The target is uL18, a protein of the large ribosomal subunit of Rhodopseudomonas palustris. The site is mainly a face of its beta sheet and the adjoining loops.

Target sequence: MSKLKITNARRKQRVRLSLRRIANGRPRLSVFRSSKHIYAQVIDDLKGETLASASSLEKAMRDTGNTGANIDAAKAVGKLLAERAVKNGVTEVVFDRGGYLYHGRIKALADAARESGLSF

Starting binder, a 92-residue helical miniprotein: GYEALLDYVERAFRAAGALNTKREMRRYLRNVRRAVDRLSAGVKNEAERQRLKFLFLMFISDSEDAIARASDPAAARSAMRKALRDLERGAQ

In silico complex, binder last:
Amino acid sequence: MSKLKITNARRKQRVRLSLRRIANGRPRLSVFRSSKHIYAQVIDDLKGETLASASSLEKAMRDTGNTGANIDAAKAVGKLLAERAVKNGVTEVVFDRGGYLYHGRIKALADAARESGLSF
Amino acid sequence: GYEALLDYVERAFRAAGALNTKREMRRYLRNVRRAVDRLSAGVKNEAERQRLKFLFLMFISDSEDAIARASDPAAARSAMRKALRDLERGAQ
């Protein structure tokens, strides 16, 4: 039974999110992934609004035949996310990797976003 | 917000912990999709609503793929449990 482990993880997440919302007011680049997909969202936490988003679930990504399971899909999502954010006048964000380690698909998404105009 | 929906999905998975057939697993996923539609409609924060929808769409998509690929129900259930852990991590 992992009840205690889950409770601790949820508490840590709440503290991190609260601190990030207080710390600087910049939009937050939030990422999450599953075995087959990756999603990213630029959030204005003050307004509760999405400023940009991109995912491997989008038709354009699916039409390429790629799943979100690989590095290339993560790069494509990161590039698309950043292009959409920049178009909306957002260039400086805080990167929120959540509970993921900074490597693999998460790192690839972040690197591509930086290369495509986001600063973080 | 998403904590209530996550609790429902986790509890429904455990309550149907005897998901012994692919048909039962697909019914569980249909119930999850209905709950997502219903509960997300009540979330006022737009960014949270969008995050919720994509987290659970990824869970459903991964789970449907696992059911389609698995050679037997136990393999499907094991892969769905991994998809549930991915969802839990994404909700943190």

All structures and binding effects here are computed from models, not measured. Each variant is compared with the parent, the best design so far, and every change is to the binder.

Binder Q50 hydrogen-bonds to target T50 and S53, and binder L55 rests against target F32. What does Q50A+L55Y do?

Prediction: Binding is greatly diminished. Both new residues only graze the target, and the binder shifts. Alanine cannot make glutamine's side-chain bonds and tyrosine may fit poorly, but their effects cannot be separated.

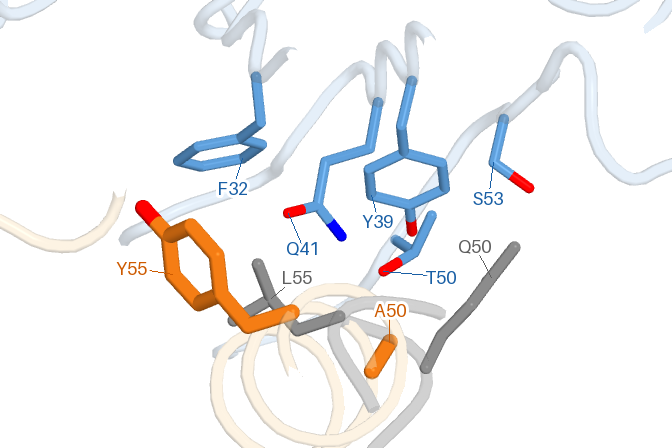
Q50A+L55Y near target F32, Y39, T50 and S53, with old side chains gray, new ones orange and target residues blue. Here and below, any dashes link polar atoms that lie close in one sampled model; the discussion ignores those that don't recur across predictions.

Binder A47 lies against target I43 and E49, its backbone bonding to Q41 and G48. Binder R69 sits near the like charge of target K36. How does A47R+R69A fare?

Prediction: The pair is computed to be highly unfavorable, and no reliable bound arrangement emerges. Crowding by arginine at 47 may outweigh any relief of repulsion at 69.

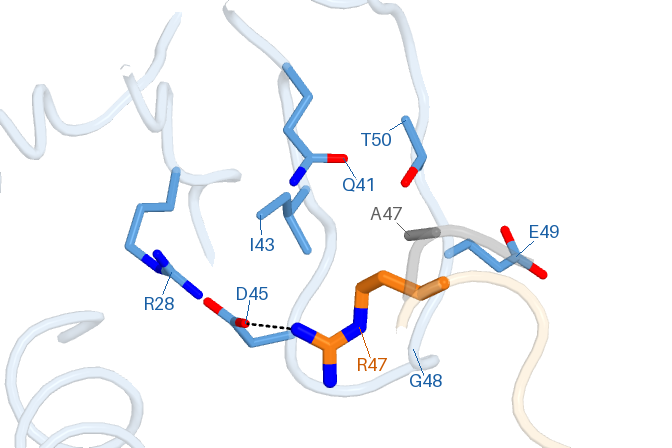
A47R beside target Q41, I43, G48 and E49.

Binder E3 forms a salt bridge with target R14, and A47 sits against target I43 and E49. What follows from E3Q+A47V?

Prediction: Predicted affinity decreases sharply, and the binder's placement becomes uncertain. The lost charge, a branched side chain in a tight spot, or both could be responsible.

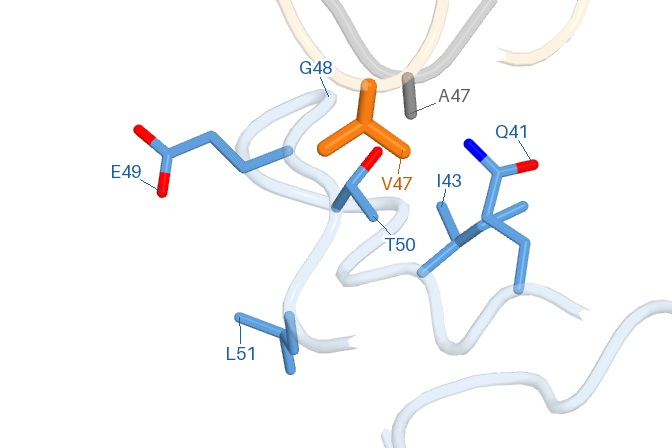
A47V, overlaid on the parent's pose, with target Q41, I43 and E49.

Binder E46 hydrogen-bonds to target G48 and T50, while binder R51 leans on target F32. What about E46R+R51P?

Prediction: The changes are predicted to weaken binding severely, leaving no dependable model of the complex. Proline probably disrupts the third helix, and the charge reversal may add to the damage.

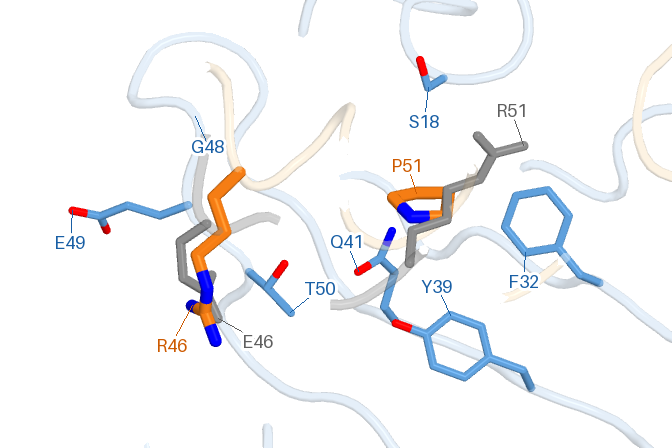
E46R+R51P with target F32, Q41, G48 and T50.

Binder L6 only brushes target R10, and binder Y28 has no lasting target contact. Does L6Q+Y28F matter?

Prediction: Predicted binding is improved, and this variant becomes the parent. Neither new residue touches the target consistently, so the contacts do not explain the gain.

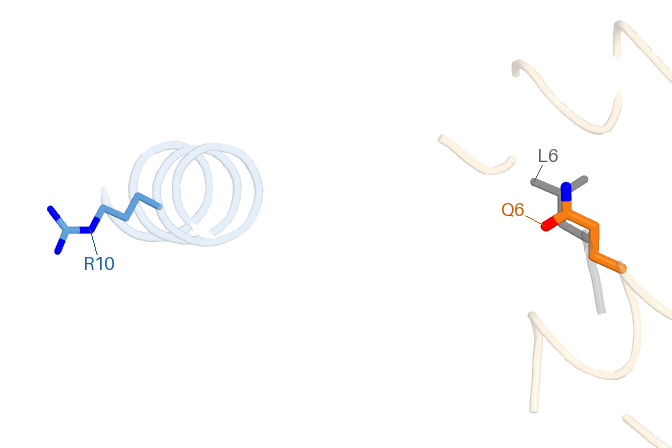
L6Q near target R10.

In this parent, binder M58 lies across target H37, Y39 and L57. What is the effect of M58I?

Prediction: The change is predicted to diminish binding. Isoleucine touches target F32, H37 and L57, but hydrogen bonds from binder S61, D62 and K82 to target H37 and S35 are lost. Flexible methionine probably lets the helix settle better against this loop.

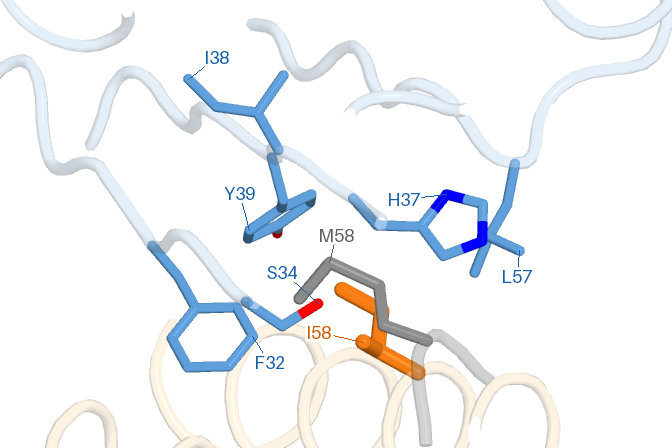
M58I among target F32, H37, Y39 and L57.

Binder R51 rests on the ring of target F32. How does R51Q compare?

Prediction: Predicted affinity increases, and Q51 is carried forward. Glutamine keeps the F32 contact, so the benefit may come from removing a positive charge near target K12 and R16.

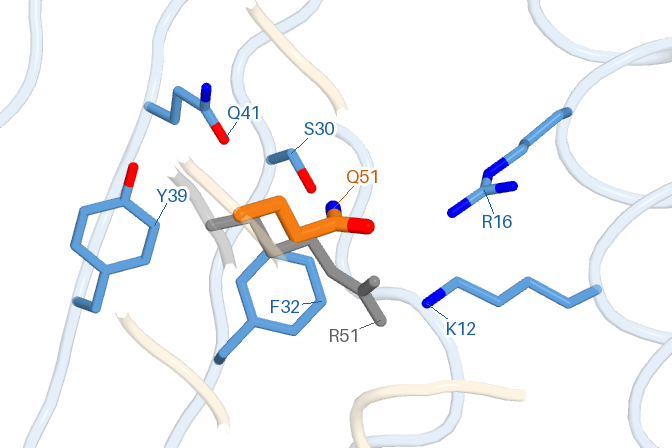
R51Q with target K12, R16 and F32.

Binder Q51 now contacts target F32, and binder A91 just reaches target K12. What happens with Q51L+A91W?

Prediction: The pair is computed to be strongly unfavorable. Leucine meets target F32 and Y39 and tryptophan meets R11, but the binder moves, and its E46 and A47 lose bonds to target T50 and G48. Either change might pull it out of register.

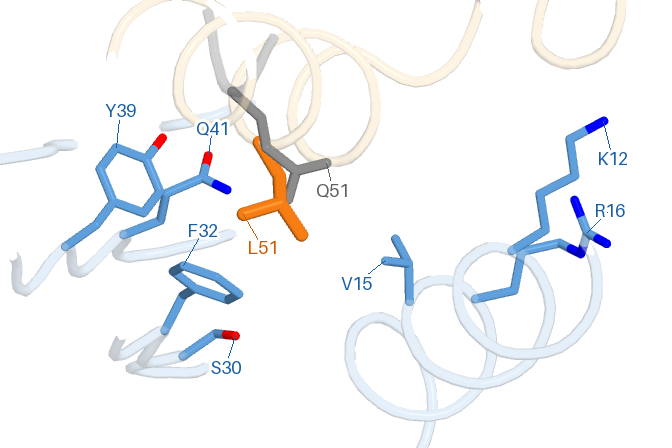
Q51L near target F32, Y39 and Q41.

Binder A47 fits against target I43 and E49, and Q51 against target F32. What comes of A47G+Q51S?

Prediction: Predicted binding is much reduced. Serine keeps the F32 contact and bonds to target Q41, but glycine retains only its backbone bond to Q41, and binder E46 and Q50 lose bonds to target T50. The missing methyl group and glycine's flexibility may loosen this end of the helix, though serine could share the blame.

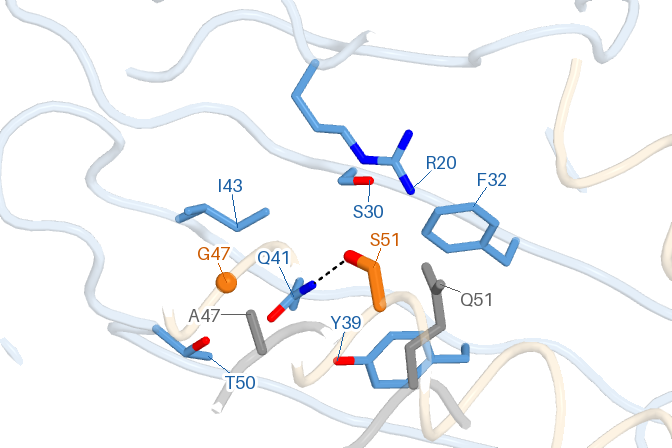
A47G+Q51S with target F32, Q41, I43 and T50.

Binder D62 hydrogen-bonds to target S34 and the S35 backbone, and binder K82 also bonds to S35. What does D62Y+K82E do?

Prediction: Predicted affinity decreases steeply, with no trustworthy docking. A bulky ring and a reversed charge likely dismantle the polar network around this loop, in unknown proportions.

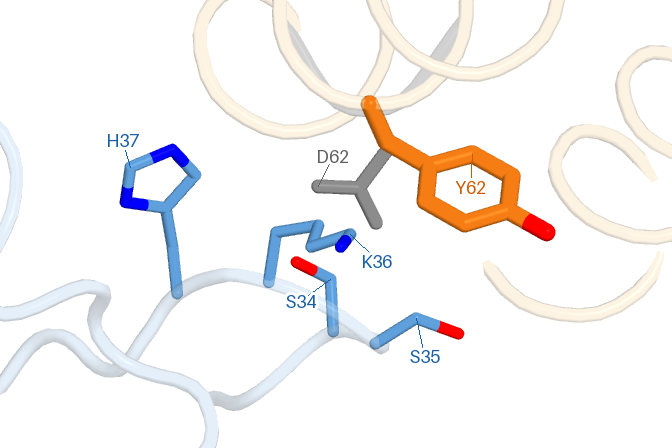
D62Y, overlaid on the parent's pose, beside target S34, S35 and K36.

Binder S63, in the third helix, makes no stable target contact. Does S63L matter?

Prediction: It is predicted to weaken binding greatly. Leucine also stays clear of the target, yet the binder shifts, and its K82 and D86 lose contacts with target S35 and S34. The larger side chain may disturb packing between the binder's own helices.

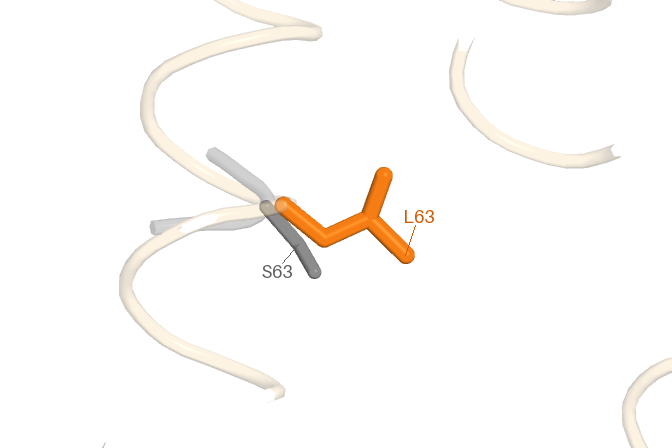
S63L, with no target residue close enough to be drawn.

Binder F13 has no persistent target contact, while Q51 touches target F32. How does F13M+Q51I fare?

Prediction: Predicted binding is reduced by a wide margin. M13 remains off the interface, and I51 touches target F32 and Q41, but binder Q50 loses its hold on target Y39, T50 and S53. Branching at 51 or altered packing within the binder could be the cause.

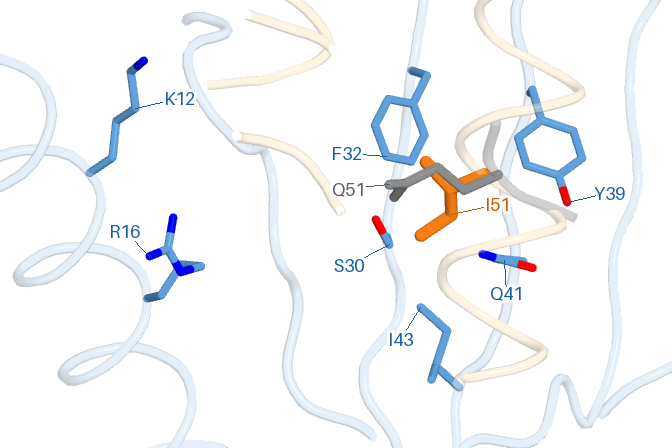
Q51I with target F32, Y39 and Q41.

Binder L57 makes glancing contact with the target's own L57. What about L57M?

Prediction: Predicted binding is essentially unchanged, and the parent stays. Methionine sits more fully against the target leucine, but this contact seems to add little.

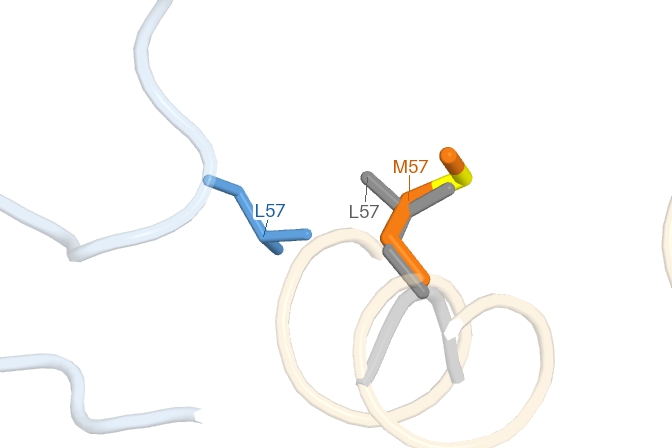
Binder L57M beside target L57.

Binder V36 has no regular target contact, and binder F54 covers target Y39, S55 and L57. What follows from V36G+F54M?

Prediction: The pair is predicted to boost binding and becomes the parent. G36 stays off the interface, M54 keeps target Y39 and L57, and binder M58 moves from Y39 toward target R33 and S34. A pliable methionine may suit this patch, but neither change is tested alone.

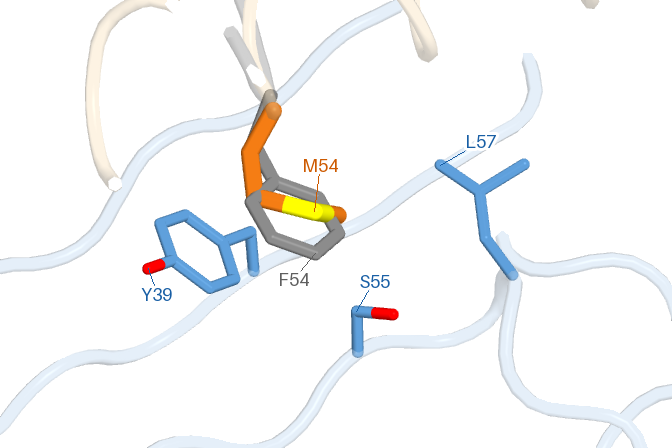
F54M against target Y39, S55 and L57.

Binder A47 still nestles against target I43 and E49, with backbone bonds to Q41 and G48. What does A47Q do?

Prediction: The change is computed to be unfavorable. Glutamine bonds to target Q41 and touches I43, E49 and T50, but the backbone bonds from binder positions 46 and 47 to target G48 disappear. The longer side chain probably props the helix away from the strand.

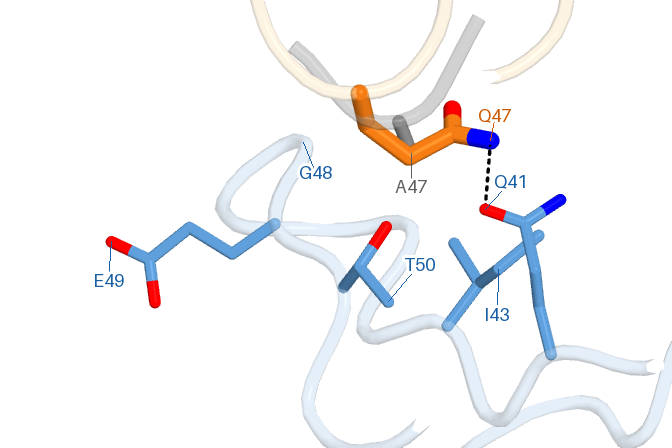
A47Q among target Q41, I43, G48, E49 and T50.

Binder D86 contacts target S34 and bonds to the S35 backbone. How does D86E compare?

Prediction: Predicted affinity stays about level, so D86 is retained. Glutamate keeps those contacts and adds a bond to the S35 side chain, suggesting that either acid serves here.

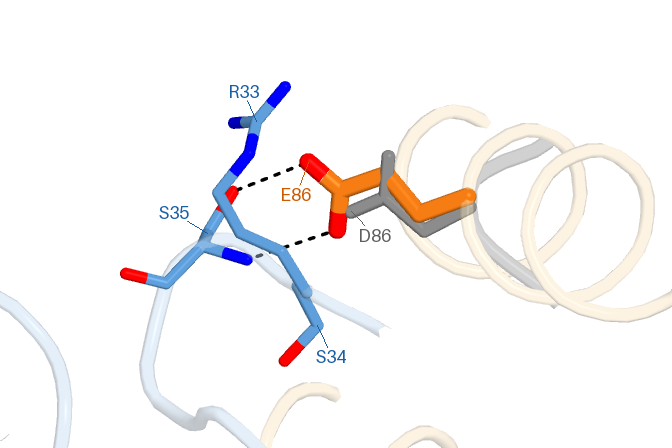
D86E near target R33, S34 and S35.

The best design overall carries L6Q+Y28F+V36G+R51Q+F54M. Its predicted binding is greatly improved over the start, and its interface is modelled with confidence.

Final sequence: GYEALQDYVERAFRAAGALNTKREMRRFLRNVRRAGDRLSAGVKNEAERQQLKMLFLMFISDSEDAIARASDPAAARSAMRKALRDLERGAQ

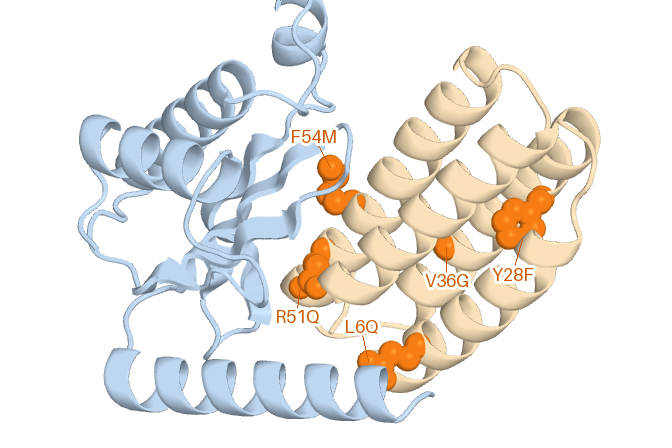
The final complex, with the target pale blue, the binder pale orange and side chains that differ from the start as orange spheres.

The predictions favor a binder whose third helix lies close along the target's sheet. At one end, binder E46 and A47 make backbone bonds to target G48, while Q50 bonds to target Y39, T50 and S53. Alanine suits position 47: glutamine is predicted to weaken binding, as is every pair that includes arginine, valine or glycine there.

In the middle, the models favor neutral Q51 and hydrophobic L55 on target F32, with flexible methionines at binder 54 and 58 covering target Y39, L57 and H37. Glutamine is preferred to arginine at 51, and methionine to isoleucine at 58. Proline, leucine, serine and isoleucine at 51 all fare poorly, though only in pairs.

At the other end, target S34, S35, K36 and H37 are met by polar partners: binder S61, D62, D65, K82 and either acid at 86. The predictions argue against disrupting this network, enlarging binder S63 to leucine, or gaining side-chain contacts at the cost of the backbone bonds to target G48.